Target, the acetyl-CoA carboxylase biotin carboxyl carrier protein from Streptomyces: MVHRLTERAEVMSVSRELQVVASPVVGTFHAAPPQPNASPFVAVGQSVREGDTLCIVEAQGLMNEIPAERAGVIAERLVDHGAPVEYGQPLFTIK

Starting nanobody (VHH): EVQLVESGGGLVQPGGSLTLSCAASGFTFSDFLMAWYRQAPGKKRELVAGISRLKYTEYMDSVKGRFTISRDNAKNSVYLQMNSLRAEDTAVYYCAAKSYFGGYTEYWGQGTLVTVSS

The predicted pose of the binder on its target:
Amino acid sequence: MVHRLTERAEVMSVSRELQVVASPVVGTFHAAPPQPNASPFVAVGQSVREGDTLCIVEAQGLMNEIPAERAGVIAERLVDHGAPVEYGQPLFTIK
Amino acid sequence: EVQLVESGGGLVQPGGSLTLSCAASGFTFSDFLMAWYRQAPGKKRELVAGISRLKYTEYMDSVKGRFTISRDNAKNSVYLQMNSLRAEDTAVYYCAAKSYFGGYTEYWGQGTLVTVSS
């Protein structure tokens, strides 16, 4: 009889590492630098390190770069470029 | 100990120039957005210019083309070059540092007085 162990623990461990990056301020979401035809700071599936810039939230005349707080892989971007965002609104998920 | 120390303020004639400097210590300077604010007597403090970690700049409309913000991360310093000064630029100028890395942090200097007068 062949006994196959499940990998539920590994899957659950990966799920527990999902992080939500929330806006720290009310403003306007920018996925890319404020330059013509700039590529986004990050793309879904991209590896990031602690401190890497994910986006800008423009508020009160300032361009606030929002960094990754720890390393991971971008799972989702939850807001469109140019959209308004509220305090605490999810912007990205990182796995 | 965190410190932001402004210098370079003084009395200058209209049309003249000044360079403000802000020396920072006690924190990781390159992780912070830096800004200059000013407050004239009887007025609310207003943003003059900002420079992001990645050196993207913003200016209030009345100073565009006359003022230039810059930063030197190796010297932990931010600068405001002020040209073509006008009487309405008279104010106390404050250096500020802001970061959202690891939560919101905000530091302020003590200010330096700029007086534009004949």

The target site combines strand residues, including I56, E58, L62 to E65 and P67, with loop residues such as P24, V25, P33, P34 and F41. Numbering is sequential along each chain and follows no antibody scheme. All structures and binding outcomes here are computed, with no measurements behind them.

Each mutant is made from and compared with the reference, the best design so far.

## R53->H

Is there any binding benefit from R53->H?

Prediction: None, it is a major liability. In CDR2, R53 hydrogen-bonds to target T53 and makes a backbone hydrogen bond with target E65. The mutant cannot be placed reliably, perhaps because histidine lacks arginine's reach and dependable positive charge.

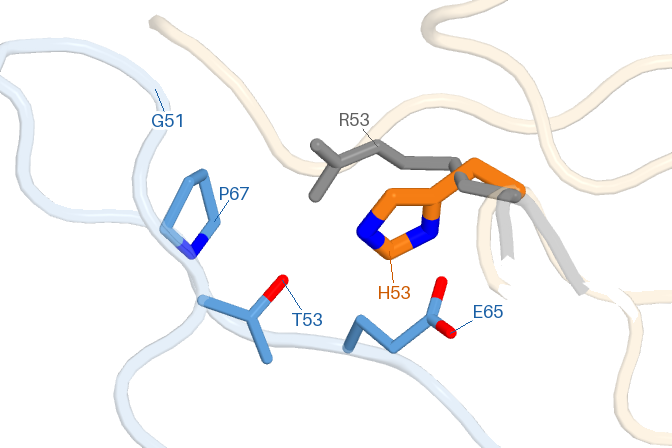
R53->H laid onto the reference pose, with the old side chain gray, the new one orange and target residues, including T53 and E65, blue. The close-ups each come from a single predicted structure, whose polar contacts are dashed; some don't hold up in repeat predictions, and the text doesn't count them.

## S52->R

After S52->R, does the binder attach better?

Prediction: No, far less well. The small S52 of CDR2 hydrogen-bonds to target E65. Arginine would complement that charge, yet no convincing complex emerges, which suggests too little room for it.

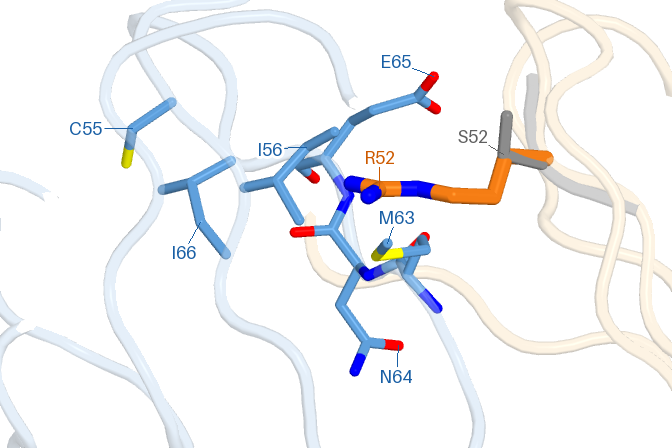
S52->R laid onto the reference pose near target I56, M63 and E65.

## K98->H

True or false: K98->H would outperform the reference?

Prediction: False, it would underperform. K98 in CDR3 rests against target L62, probably through its flexible hydrocarbon stem. A shorter, rigid histidine may fit poorly there, though its bound position is uncertain.

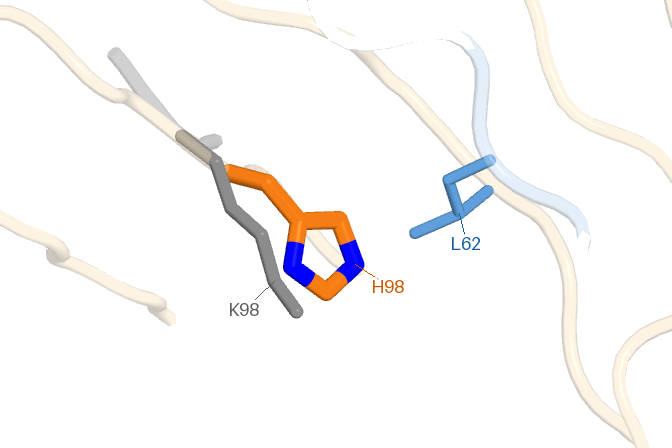
K98->H beside target L62.

## Y100->E

What does Y100->E mean for binding?

Prediction: Greatly reduced binding. Y100 in CDR3 lies against target P24, V25 and N64. Glutamate gives no dependable pose, plausibly because it replaces a broad ring with a charge on a largely nonpolar patch.

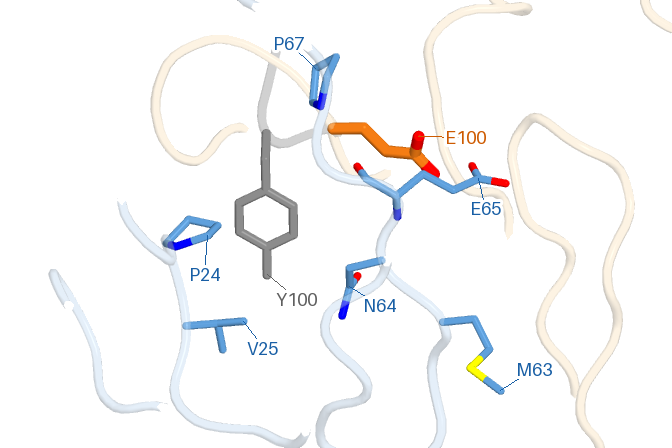
Y100->E laid onto the reference pose near target P24, V25 and N64.

## Y100->L

Does Y100->L bring any benefit?

Prediction: None, it is a severe liability. Leucine is hydrophobic, but the mutant has no reliable placement against target P24, V25 and N64. The patch may need the area of a flat ring.

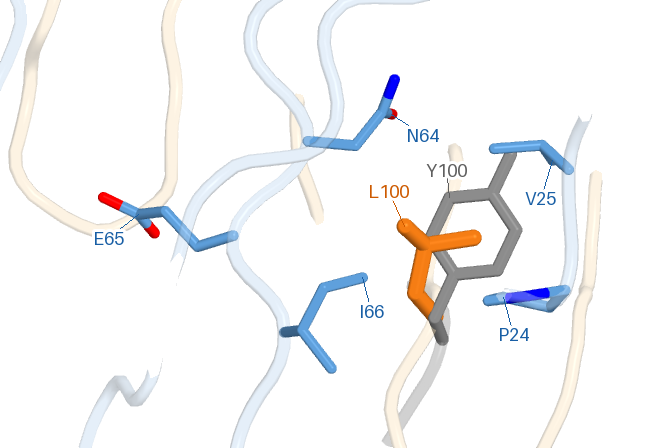
Y100->L near target P24, V25 and N64.

## F101->Y

Does F101->Y help the binder attach?

Prediction: No, it attaches much less well. F101 in CDR3 contacts target P67, and one added hydroxyl leaves the binding mode unresolved. Extra length or the cost of burying a polar group could be responsible.

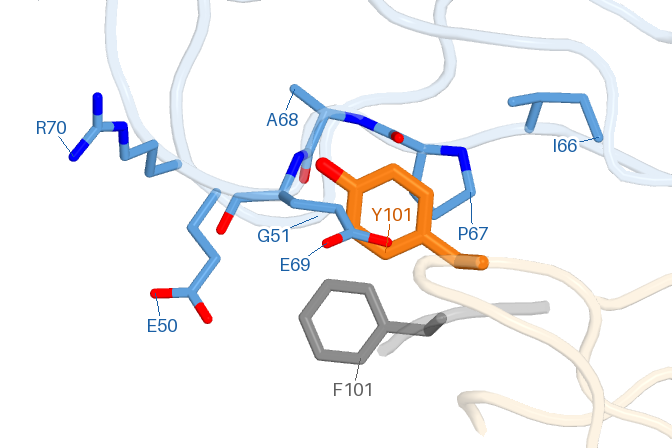
F101->Y laid onto the reference pose near target I66, P67 and A68.

## E58->K

True or false: the binder mutation E58->K would beat the reference?

Prediction: True, it would bind better. The binder's E58, in CDR2, touches target M63 but sits close to the negative target E58. Lysine forms a salt bridge with that glutamate, probably turning repulsion into attraction. Binder Y56 also gains contact with target E65, while binder L54 leaves target T53. E58->K is carried forward.

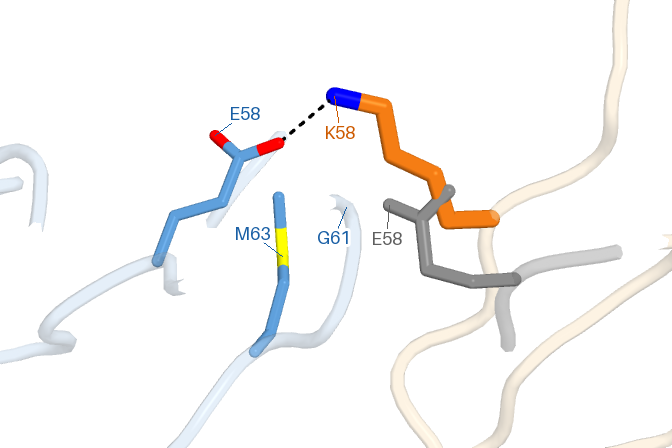
Binder E58->K near target E58, G61 and M63.

## Y56->F

How does Y56->F affect binding?

Prediction: Binding is reduced. Y56 in CDR2 touches target P33, P34, F41, I56 and E65. Phenylalanine loses F41 and E65, suggesting that the hydroxyl usefully extends the ring, although binder K58 gains contact with target M63.

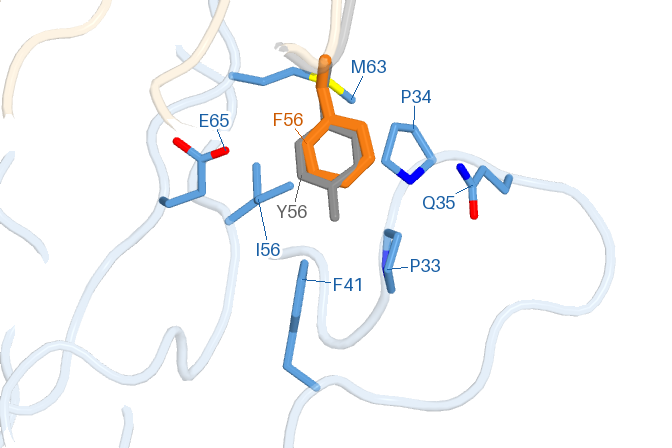
Y56->F among target P33, P34, F41, I56 and E65.

## R53->S

Is anything gained from R53->S?

Prediction: No, it is a major liability. In the current reference, R53 forms a salt bridge with target E65. Serine is short and neutral, which may explain why no credible bound arrangement appears.

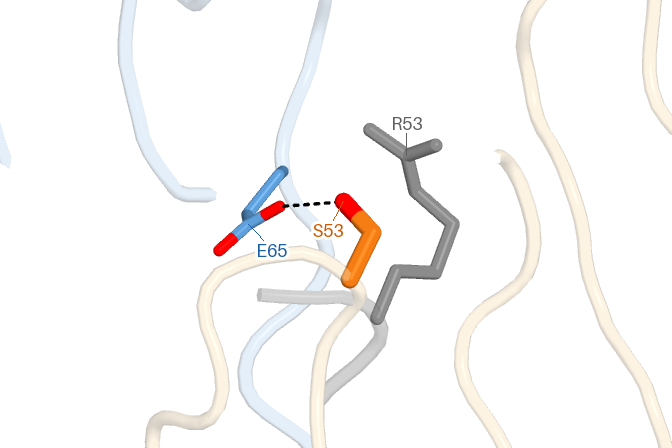
R53->S beside target E65.

## K98->R

Does the binder hold on better after K98->R?

Prediction: No, far less well. Arginine keeps the charge and the contact with target L62. Binder L33 and L54 gain target N64 and T53 respectively, while binder Y56 loses target E65. These shifts do not explain so large a drop.

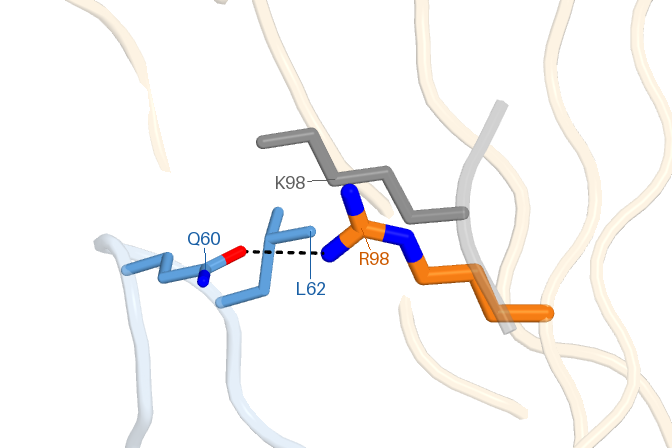
K98->R near target Q60 and L62.

## Y100->W

True or false: Y100->W would bind better than the reference?

Prediction: False, the two would roughly tie. Tryptophan meets the same target residues, P24, V25 and N64. Alongside the glutamate and leucine results, this points to a preference for an aromatic ring. The reference keeps Y100.

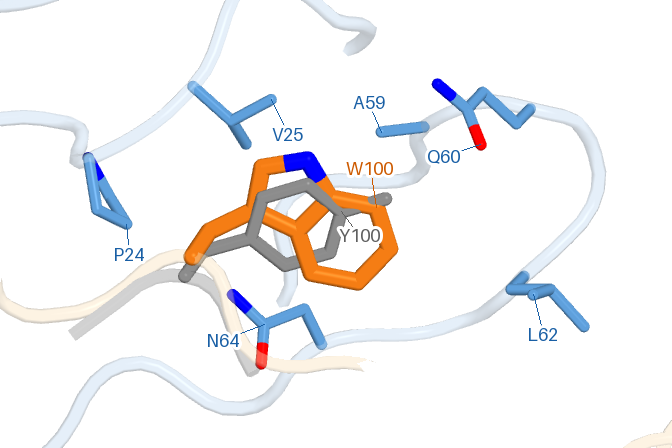
Y100->W near target P24, V25 and N64.

## F101->L

What is the consequence of F101->L?

Prediction: Enhanced binding. F101 now touches target P24, I66 and P67. Leucine keeps only P67, and binder Y56 loses target E65, so the contacts do not explain the gain. Given the tyrosine result, a smaller nonpolar group may fit more easily. F101->L joins E58->K in the reference.

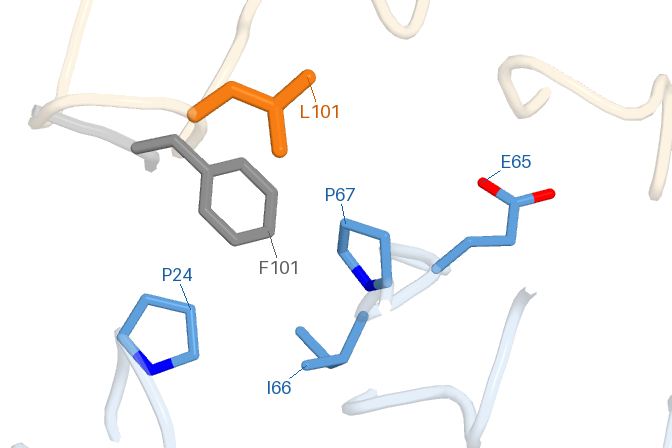
F101->L near target P24, I66 and P67.

## S52->T

Does S52->T offer any advantage?

Prediction: None, it is a serious liability. Threonine keeps the hydrogen bond to target E65 and adds packing against target M63 and E65. Binder R53 gains a salt bridge to E65, but binder Y56 loses target I56. As with arginine, extra bulk may crowd this position.

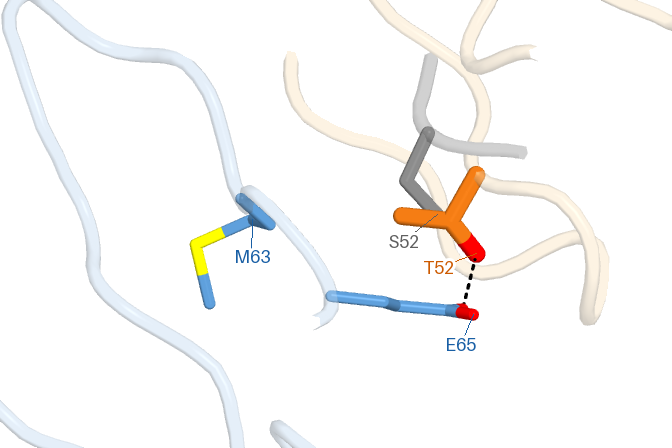
S52->T beside target M63 and E65.

## L33->D

Is attachment better after L33->D?

Prediction: No, it is far worse. L33 in CDR1 sits against target L62 and M63. Aspartate yields no trustworthy complex, probably because these hydrophobic neighbours cannot compensate for burying its charge.

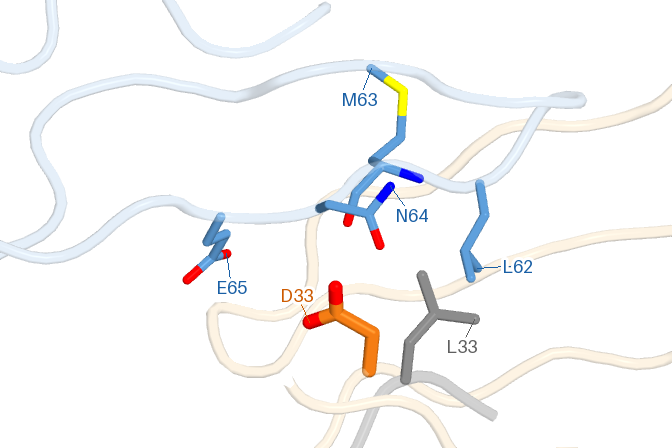
L33->D near target L62, M63 and N64.

## A35->V

True or false: A35->V would improve on the reference?

Prediction: False, it would fall far short. A35 in CDR1 only grazes target L62, whereas valine packs against it. Binder R53, L54 and K58 gain contacts, but binder L33, L47 and Y56 lose target M63, G61 and F41 respectively. The larger side chain may push the interface out of alignment.

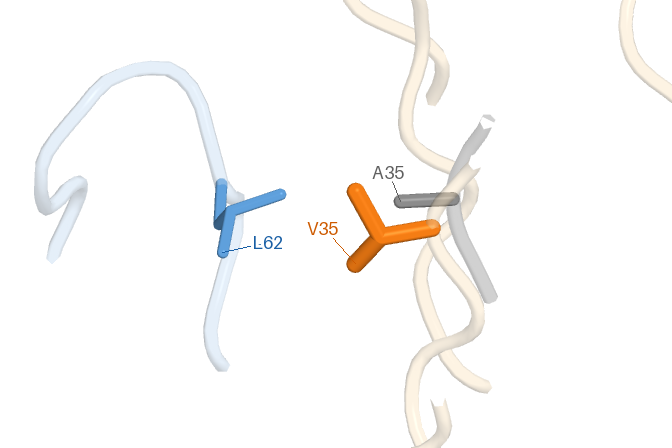
A35->V beside target L62.

## L33->V

What does L33->V do to binding?

Prediction: It enhances binding. Valine keeps target L62 and trades target M63 for N64, while binder A35 now settles against L62. A shorter side chain that stays nonpolar may let CDR1 approach more closely. L33->V is carried forward.

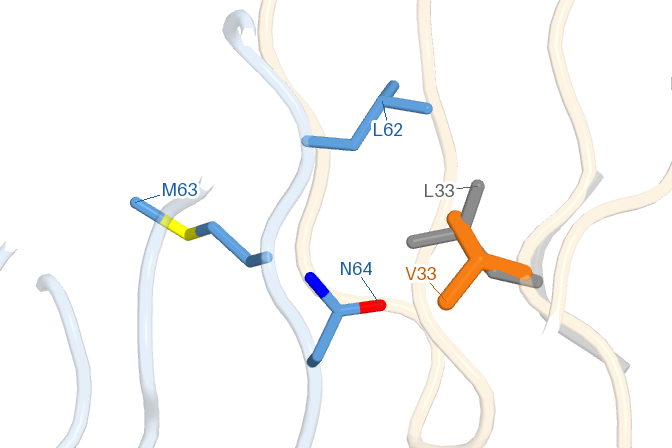
L33->V near target L62, M63 and N64.

## K98->Q

Does binding benefit from K98->Q?

Prediction: No, it suffers greatly. Glutamine touches target L62 as lysine does, though binder Y56 loses target I56. The contacts say little about the size of the loss, and charge alone cannot explain this position, since arginine also fares poorly.

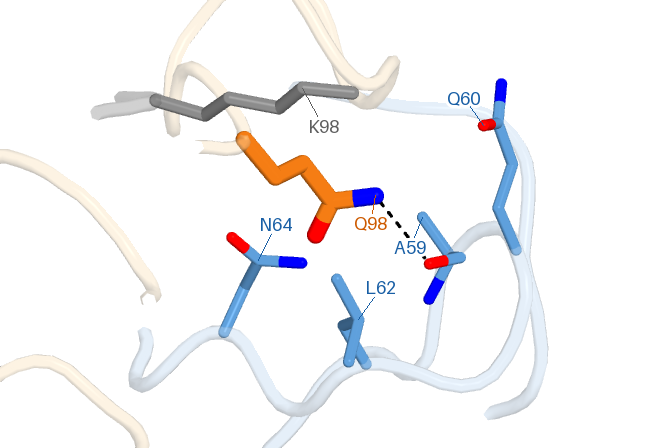
K98->Q near target Q60, L62 and N64.

## Y56->M

After Y56->M, does the binder attach better?

Prediction: No, less well. Methionine keeps target P34 and I56 and adds E65, but gives up P33 and F41. Phenylalanine also loses target F41, so tyrosine may span this patch better than either.

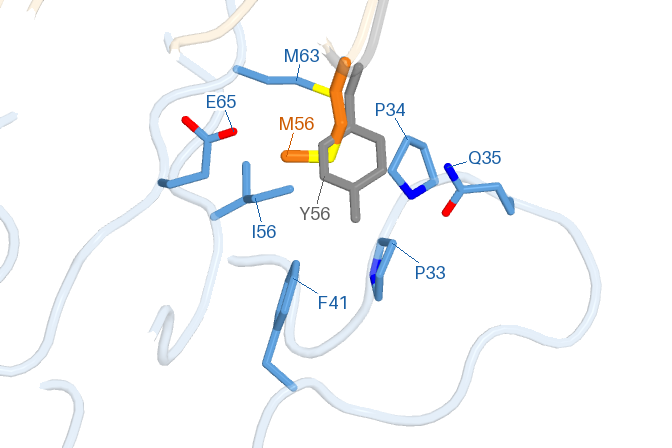
Y56->M among target P33, P34, F41, I56 and E65.

## What this target wants

The best design combines L33->V, E58->K and F101->L. It has a confidently modelled interface and is predicted to bind far better than the start.

Final sequence: EVQLVESGGGLVQPGGSLTLSCAASGFTFSDFVMAWYRQAPGKKRELVAGISRLKYTKYMDSVKGRFTISRDNAKNSVYLQMNSLRAEDTAVYYCAAKSYLGGYTEYWGQGTLVTVSS

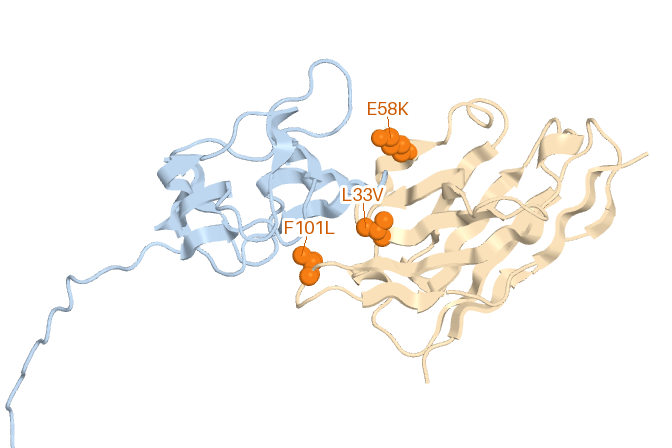
The final complex, with the target pale blue, the binder pale orange and binder side chains V33, K58 and L101 as orange spheres.

The predictions favor compact nonpolar packing around target L62, supplied by binder V33, A35 and framework L47, with lysine preferred at binder position 98. In CDR2 they favor a small S52 and the backbone hydrogen bonds of R53 and L54, all directed at target E65, with arginine kept at 53 and a positive K58 facing target E58. Binder position 56 does best with tyrosine, covering target P33, P34, F41 and I56. Position 100 takes tyrosine or tryptophan over target P24, V25 and N64, and position 101 prefers leucine against target P67.

In the binder, the predictions argue against negative charge at 33, 58 or 100, extra bulk at 35 or 52, and tyrosine at 101. They also show that a conservative mutation can be costly, and that added contacts need not mean better predicted binding.